# Minibinder variants against an IS110 family transposase

The target was an IS110 family transposase from the Terrabacteria group.

Target sequence: MIDSVRTRLEILITTLDEDIATVEQEIASALEQDAAWAAAAARLATIKGLGTRTIAWVLTTTINFTLTLTPEAAANYAGLAPQLRQSGSSVRGRPRVGHGGNARLRRAVYMASLRAIQHNPVIKGFYSRLRAAGKPRKVALGAAARKLLRIAWAVATKDQDFDPDYALRLGSVAVAA

Starting binder sequence: DEEEFEAAIADPNSLPSKLYKLLKAVDKADVESGEHERELAETARFFGDDDVSDFISDFASDYLDDDDRALLEAVLRR

The two are predicted to dock like this:
């Protein structure tokens, strides 16, 4: 092992970790600037699997869900609908969503779903049932991410903390609508 | 829609603009520190390498911006 190279890399990593922690504190502080955003963030924090960075991405890309007025609209905006209408043939007409609209929201929710599969009983149960039904892991993860985002929508917009029973009822209502 | 999002972040004094800049800064630092590579490694262990590659390819084709796509492609080549 090359000790001098290792030491320099460890110092660089530590400096970057400190910078990250500082910016994350600034994100948390920024979320407190608006009472509605702070309330939504606090409610979203009750969802196991959602950390501050994910919450901030979700609220920022959706403008505190004002751009997505239904859970279905939120899922479609993130590109988490069950079928990607643009696979291969038409997406080229819109070269990009821009600076993190659908792509940043989709990524944040997917990564949060990896944690939620392990720590959130509703998401864990949902993922496990899909796996038991034979769905590939990536299909089950995509469905879990969609469900997680729909729960986040309900929690943030319905003035309610996360409730497994409410999340199950919301899934039924969203299907009917 | 996307146009309303772009308008919201175009105002440098708006809350969405402030958060967007901070979030982009954190993402850049994560890439430089190797945290993003650790997250992809954890994902690979969870799914198996073939599942991760297919997942990233499908995900990247529709919704990643150029910066995120370049990052993910670089990680896949390693």
């Amino acid at each position: 092992m090359i000790d001098s190279v290792r030491t320099r890399l460890e110092i660089l990593i530590t400096t970057l970790d400190e910078d990250i922690a500082t910016v994350e504190q600034e994100i948390a502080s920024a979320l407190e600037q608006d009472a509605a955003w702070a309330a939504a963030a606090a409610r979203l924090a009750t969802i196991k699997g959602l950390g501050t960075r994910t919450i901030a991405w979700v609220l920022t890309t959706t403008i505190n869900f004002t751009l997505t007025l239904t859970p279905e609209a939120a899922a479609n905006y993130a590109g988490l609908a069950p079928q990607l209408r643009q696979s291969g043939s038409s997406v080229r007409g819109r070269p990009r969503v821009g600076h993190g609209g659908n792509a940043r929201l989709r990524r944040a929710v997917y990564m949060a779903s990896l944690r939620a599969i392990q720590h959130n009983p509703v998401i864990k149960g949902f993922y496990s049932r899909l796996r038991a039904a034979g769905k590939p892991r990536k299909v089950a993860l995509g469905a879990a991410a969609r469900k997680l985002l729909r729960i986040a929508w309900a929690v943030a917009t319905k003035d309610q903390d996360f409730d497994p029973d409410y999340a199950l009822r919301l899934g039924s209502v969203a299907v009917a609508a | 829609d996307e146009e309303e999002f772009e308008a919201a972040i175009a105002d440098p004094n708006s809350l969405p603009s402030k958060l967007y800049k901070l979030l982009k800064a954190v993402d850049k630092a994560d890439v430089e520190s190797g945290e993003h590579e650790r997250e992809l490694a954890e994902t690979a262990r969870f799914f198996g390498d073939d599942d991760v590659s297919d997942f990233i390819s499908d995900f990247a084709s529709d919704y990643l911006d150029d910066d995120d796509r370049a990052l993910l492609e670089a990680v896949l080549r390693r």

Every structure and binding outcome described here was computed rather than measured.

## Helices 2, 3 and 5 of the binder

Design 1 combined Val26Ile in helix 2 with Phe47Leu in helix 3. Val26 had rested against target Val23 and Arg53, while Phe47 had touched target Leu114 and Leu141 and made a backbone hydrogen bond with Arg137. The pair's predicted effect on binding: probable improvement. Ile26 additionally reached target Ile20 and Glu24, and Leu47 met target Tyr127 instead of the old partners. Either might have fitted better, but this design could not separate them. It became the current lead.

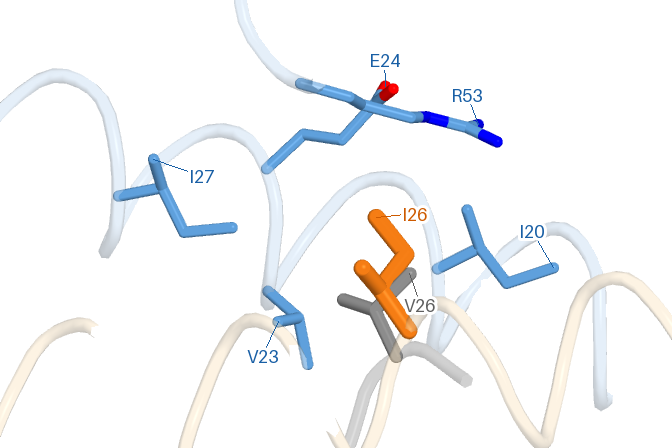
Val26Ile with target Ile20, Val23, Glu24, Ile27 and Arg53, showing the old side chain in gray, the new in orange and target residues in blue. Dashes in these pictures mark polar contacts in a single prediction; a bond that most other predictions lack is treated as absent in the text.

Design 2 made Asp67Asn in helix 5, where the aspartate had only grazed target His99. The binder bearing it was predicted to engage the target less tightly than the current lead did. Asn67 held no lasting contact, and binder Tyr20 lost its hydrogen bond to the His99 backbone. The negative charge may have helped at a distance, given the target's many arginines.

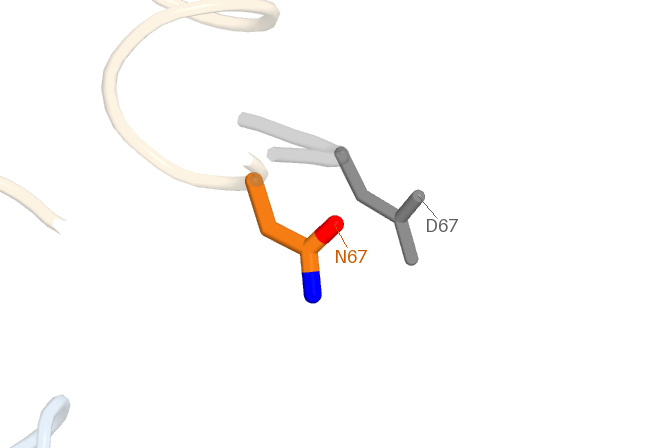
Asp67Asn, with the old binder overlaid on the new pose and no target residue near enough to draw.

Design 3 carried Leu23Trp in helix 2, replacing a leucine nestled against target Ile27, Ala56 and Trp57. Modelled binding went far down versus the current lead. Trp23 kept only Trp57, the binder shifted, and its Asp27 lost a hydrogen bond to that same tryptophan. The new ring was probably too bulky for the space.

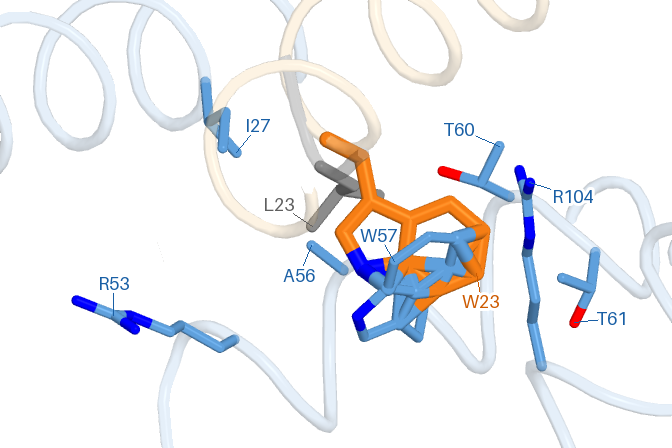
Leu23Trp amid target residues including Ile27, Ala56, Trp57 and Thr60.

Design 4 placed Leu19Ile one turn earlier, where the leucine had touched target Ile27, Ala30, Leu31, Trp37 and Thr60. Introduced into this binder, the mutation was a predicted setback for binding. Ile19 no longer reached Ile27 or Thr60. Isoleucine matches leucine in size but branches nearer the backbone, so shape likely mattered in this hydrophobic patch.

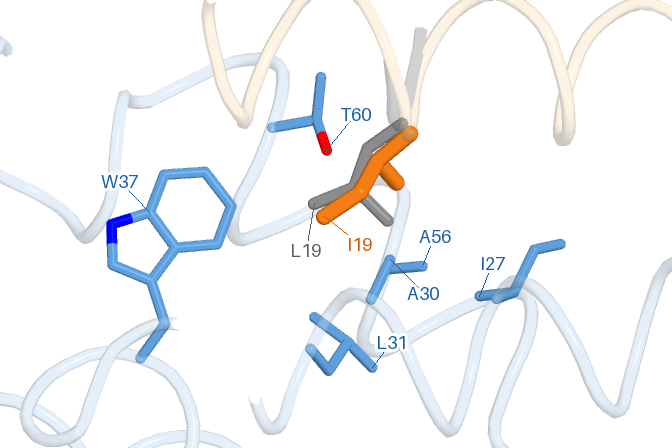
Leu19Ile with target Ile27, Ala30, Leu31, Trp37, Ala56 and Thr60.

Design 5 made Leu23Val, shortening the leucine that lay against target Ile27, Ala56 and Trp57. What this did to computed binding, relative to the current lead, was reduce it. Val23 retained Ala56 and Trp57 but fell short of Ile27. Together with the tryptophan result, this suggested a space sized for leucine.

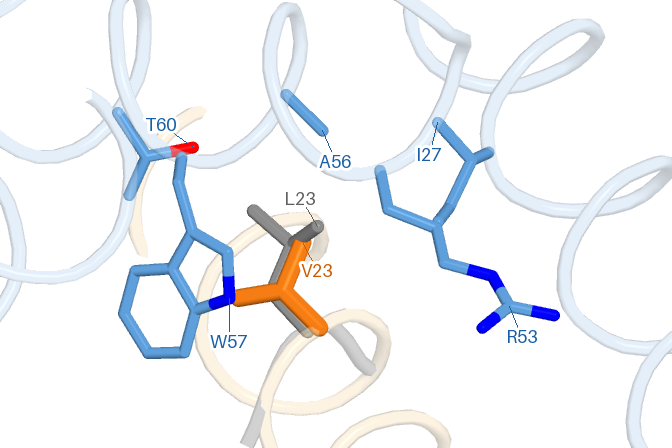
Leu23Val with target Ile27, Arg53, Ala56, Trp57 and Thr60.

Design 6 introduced His36Met in helix 3, where the histidine had leaned on target Met111. The prediction flagged it as probably tighter than the current lead. Met36 itself only brushed target Arg107, but binder Leu40 now met target Met111, and binder Leu47 reached target Ile117. The benefit may have been indirect, with helix 3 settling better against nonpolar side chains. This design became the current lead.

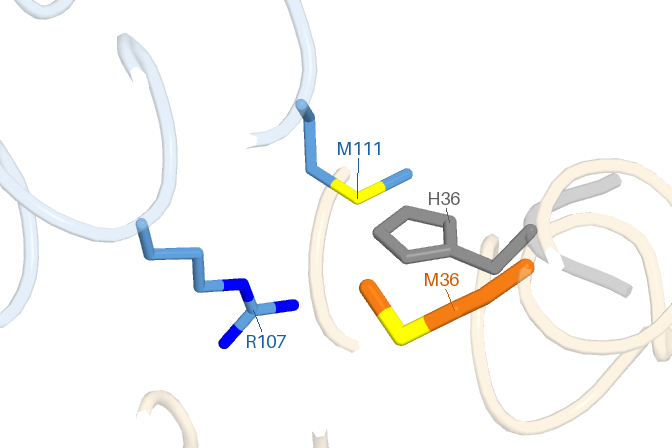
His36Met beside target Arg107 and Met111.

Design 7 restored the starting residue with Ile26Val. The isoleucine had touched target Ile20, Val23, Glu24 and Arg53. Predicted effect on binding: a probable wash. Val26 kept Ile20 and Arg53, which apparently sufficed. This hinted that Phe47Leu had mattered more in design 1, although the background now included Met36. The current lead kept Ile26.

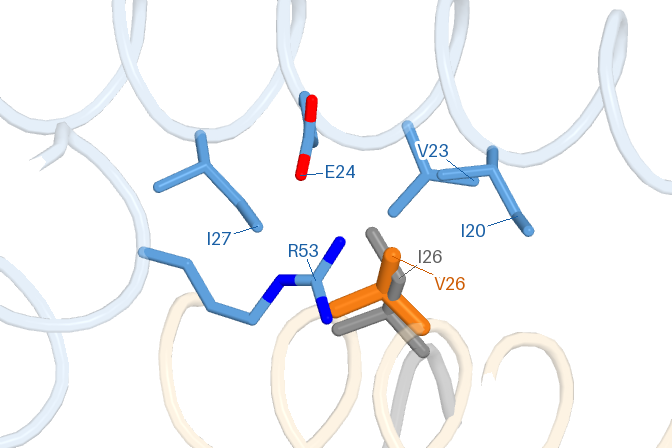
Ile26Val with target Ile20, Val23, Glu24, Ile27 and Arg53.

## Around the target's charged side chains

Design 8 reversed a charge in helix 4 with Asp62Arg. The aspartate had formed salt bridges with target Arg85 and Lys138. This binder was expected to hold the target less tightly than the current lead did. Arg62 made a backbone hydrogen bond with target Arg106, but the salt bridges were gone. A positive side chain probably suited these basic neighbors poorly.

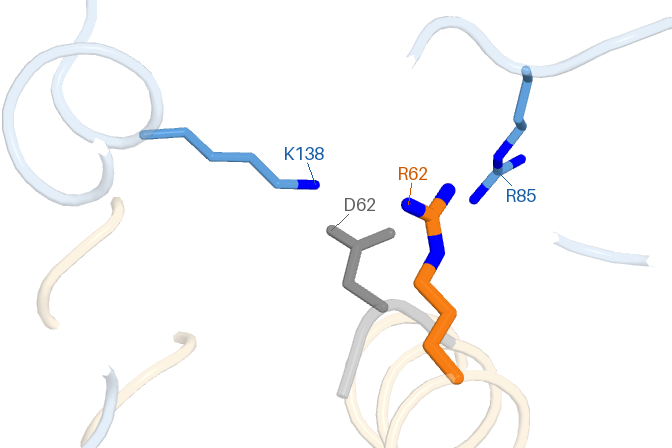
Asp62Arg beside target Arg85 and Lys138.

Design 9 put Leu22Lys into helix 2, where the leucine had lain along target Val23, Glu26 and Ile27. Computed binding was flat versus the current lead. Lys22 preserved those contacts and added a salt bridge to Glu26. Its long carbon chain seemingly stood in for leucine, while the ion pair brought no net gain. The mutation was not carried forward.

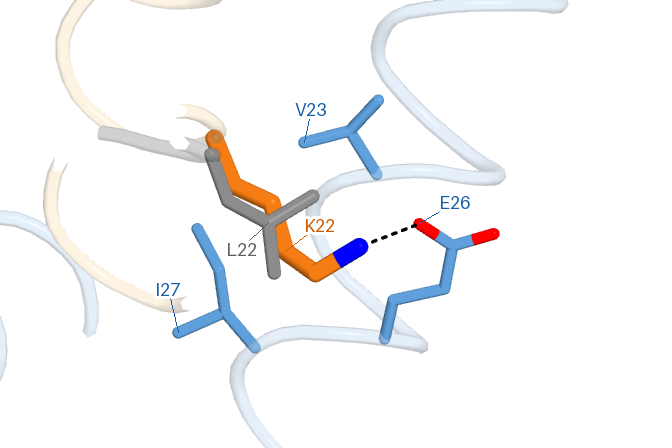
Leu22Lys with target Val23, Glu26 and Ile27.

Design 10 paired Asp27Glu in helix 2 with Asp62Asn in helix 4. Asp27 had hydrogen-bonded to target Trp57 and formed salt bridges with Arg104 and Arg107, while Asp62 had paired with target Arg85 and Lys138. Together, the mutations were a large setback for predicted binding. Glu27 retained only the Arg107 bridge, and Asn62 merely skimmed target Arg106 and Lys138. Both sites lost charge pairing, so either could have been responsible.

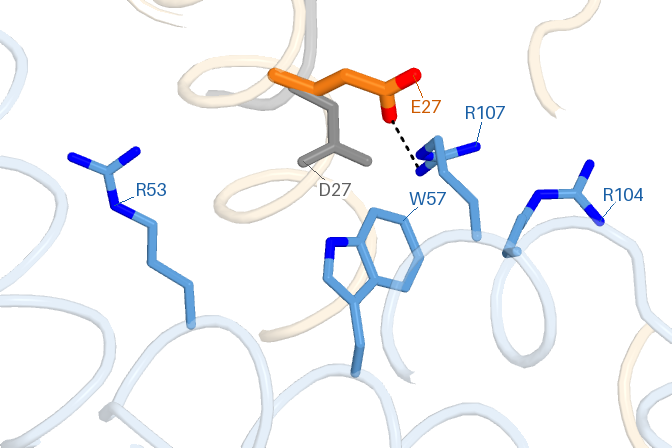
Asp27Glu with target Arg53, Trp57, Arg104 and Arg107.

Design 11 made Asp66Tyr in helix 5, at a residue with no persistent target contact. Its effect on modelled binding, relative to the current lead, was to reduce it sharply. Tyr66 found no stable partner either, and binder Phe55 lost touch with target Leu141. The contacts did not explain so large a drop.

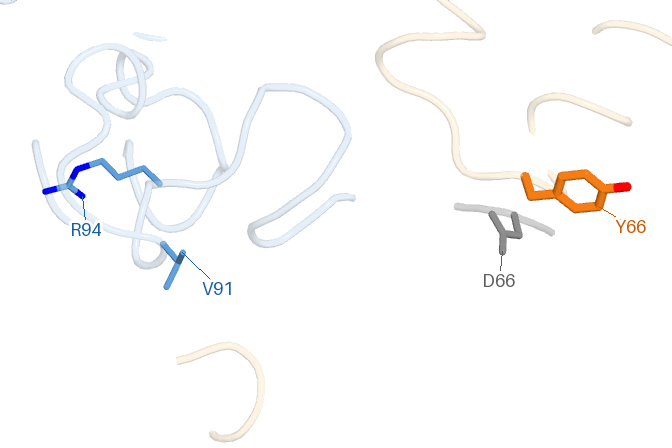
Asp66Tyr with target Val91 and Arg94.

Design 12 carried Val31Glu in helix 2, where the valine had made only glancing contact with target Arg107. It was flagged in the prediction as probably far looser than the current lead. Glu31 did not engage the target, and binder Asp27 lost its hydrogen bond to target Trp57 and its close fit against Arg107. An extra acid one turn from Asp27 may have unsettled that network.

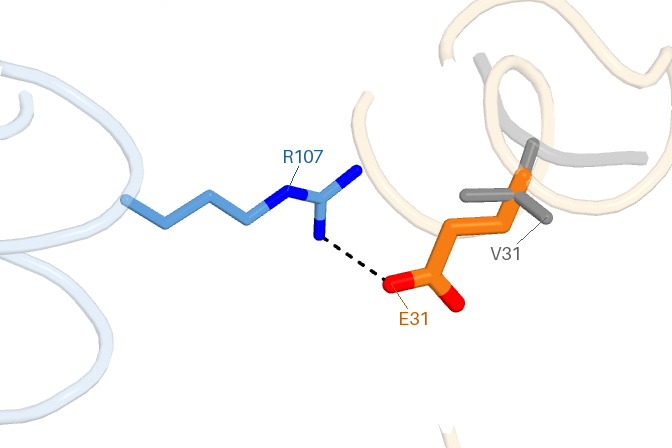
Val31Glu near target Arg107.

Design 13 made Asp27Glu alone, lengthening the aspartate held among target Trp57, Arg104 and Arg107. The resulting binder was predicted to engage the target much less tightly than the current lead did. Again only the Arg107 salt bridge survived. This mutation was thus enough for a large loss like that of design 10, probably because the site required aspartate's shorter reach as well as its charge.

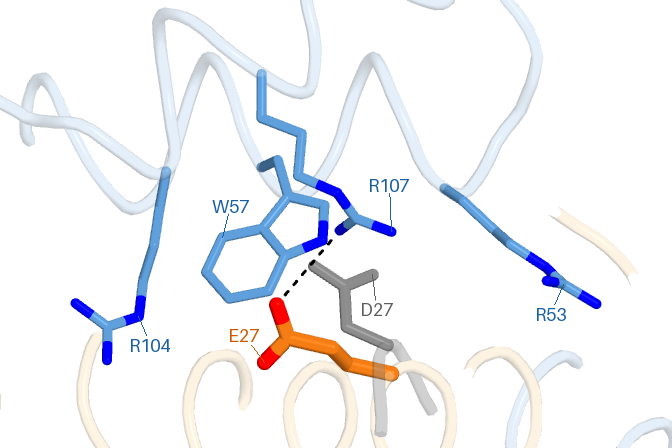
Asp27Glu among target Arg53, Trp57, Arg104 and Arg107.

Design 14 introduced Asp66Pro, at the helix 5 aspartate that lacked a regular target partner. Predicted binding stayed level with the current lead. Pro66 likewise formed no lasting contact. Proline often fits at the start of a helix, and its tolerance here suggested that lost charge alone had not caused the tyrosine result. The current lead kept Asp66.

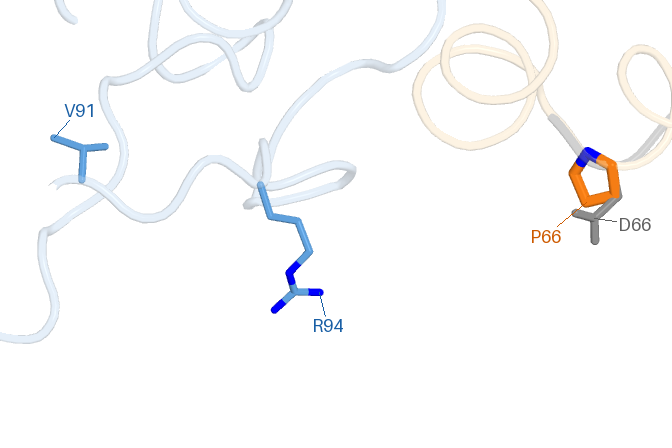
Asp66Pro with target Val91 and Arg94.

## The nonpolar face of binder helix 3

Design 15 combined Leu40Tyr and Leu47Val. Leu40 had touched target Met111, while Leu47 had sat among target Ile117, Tyr127, Arg137 and Leu141, with a backbone hydrogen bond to Arg137. In this binder, the pair was a major setback for computed binding. Tyr40 still met Met111, but Val47 touched only Arg137, and binder Asp27 parted from target Trp57. Valine may have been too short or tyrosine too large, but neither was tested alone.

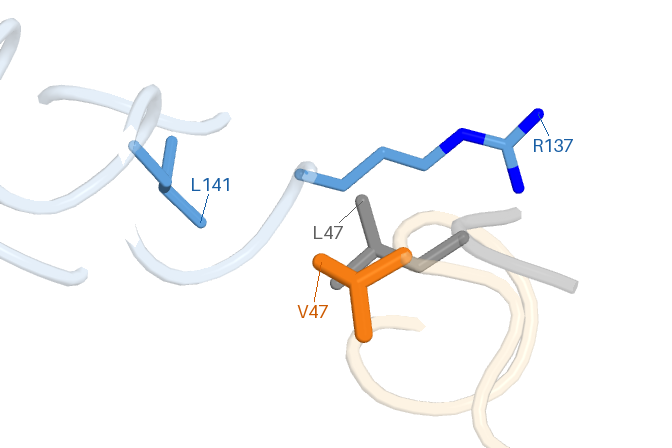
Leu47Val with target Arg137 and Leu141, the old binder overlaid on the new pose.

## Binder helix 2 near target Ile20 and Arg53

Design 16 made Asp30Ala, removing an aspartate that had formed a salt bridge with target Arg53. What the mutation did to predicted binding, relative to the current lead, was improve it. Ala30 lightly touched target Ile20 and Arg53, and binder Glu35 took over the bridge. The arginine thus kept a partner, while alanine may have favored the helix and eased crowding among the binder's acids. This design became the current lead.

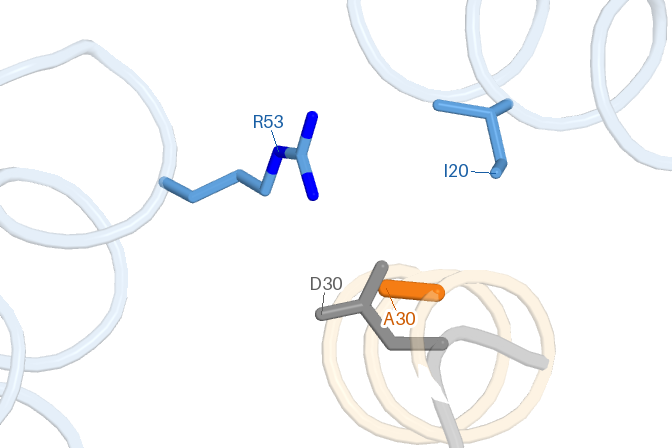
Asp30Ala beside target Ile20 and Arg53.

Design 17 repeated Ile26Val in this background, where the isoleucine had contacted target Ile20, Val23, Glu24, Ile27 and Arg53. The prediction flagged it as probably indistinguishable from the current lead. Val26 held on to Ile20, Val23 and Arg53, again suggesting that the extra carbon added little. Ile26 stayed.

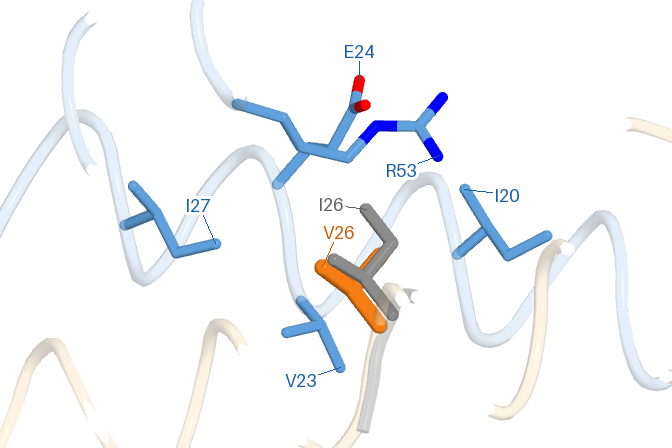
Ile26Val among target Ile20, Val23, Glu24, Ile27 and Arg53.

Design 18 made Ile26Lys, replacing the same isoleucine between the target's Ile20 to Ile27 stretch and Arg53. Predicted effect on binding: probable severe impairment. Lys26 formed a salt bridge with target Glu24 but gave up Ile20, Val23 and Ile27, and brought its positive charge close to Arg53. Repulsion and lost hydrophobic contact likely outweighed the new ion pair.

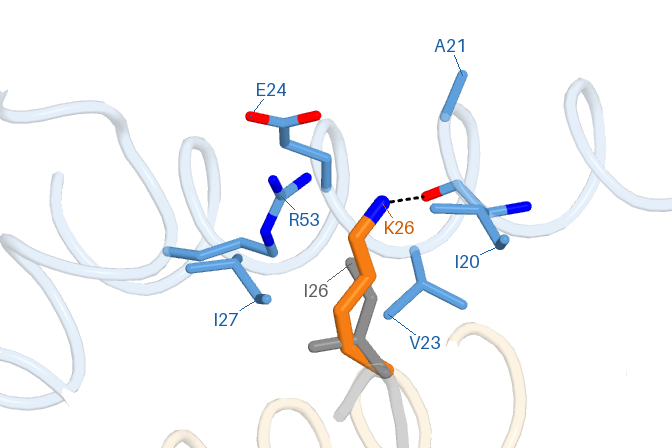
Ile26Lys with target Ile20, Ala21, Val23, Glu24, Ile27 and Arg53.

## The interface as a whole

Design 16 was the best overall. It carried Val26Ile, Asp30Ala, His36Met and Phe47Leu, and was predicted to bind far better than the starting binder, with a confidently modelled interface.

Final binder sequence: DEEEFEAAIADPNSLPSKLYKLLKAIDKAAVESGEMERELAETARFLGDDDVSDFISDFASDYLDDDDRALLEAVLRR

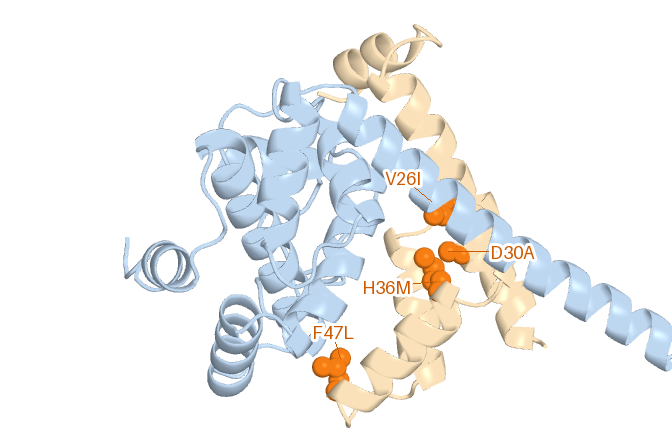
The final complex, with the target pale blue, the binder pale orange and side chains that differ from the start as orange spheres.

The predictions favored a closely fitted hydrophobic face on binder helix 2, with leucines at 19 and 23 against the target surface around Ile27, Trp37 and Trp57, and isoleucine or valine at 26. Binder position 22 accepted leucine or lysine, and alanine was preferred to aspartate at 30. On helix 3 they favored methionine over histidine at 36 and probably leucine at 47, facing target Ile117 and Tyr127, although position 47 never changed alone.

They also favored well-placed acids on the binder: Asp27 against target Trp57, Arg104 and Arg107, Asp62 near target Lys138, and Asp67 despite its scant contact. The binder changes to avoid, by these predictions, were isoleucine at 19, a larger or smaller residue at 23, glutamate at 27 or 31, positive charge at 26 or 62, tyrosine at 66, and Tyr40 combined with Val47.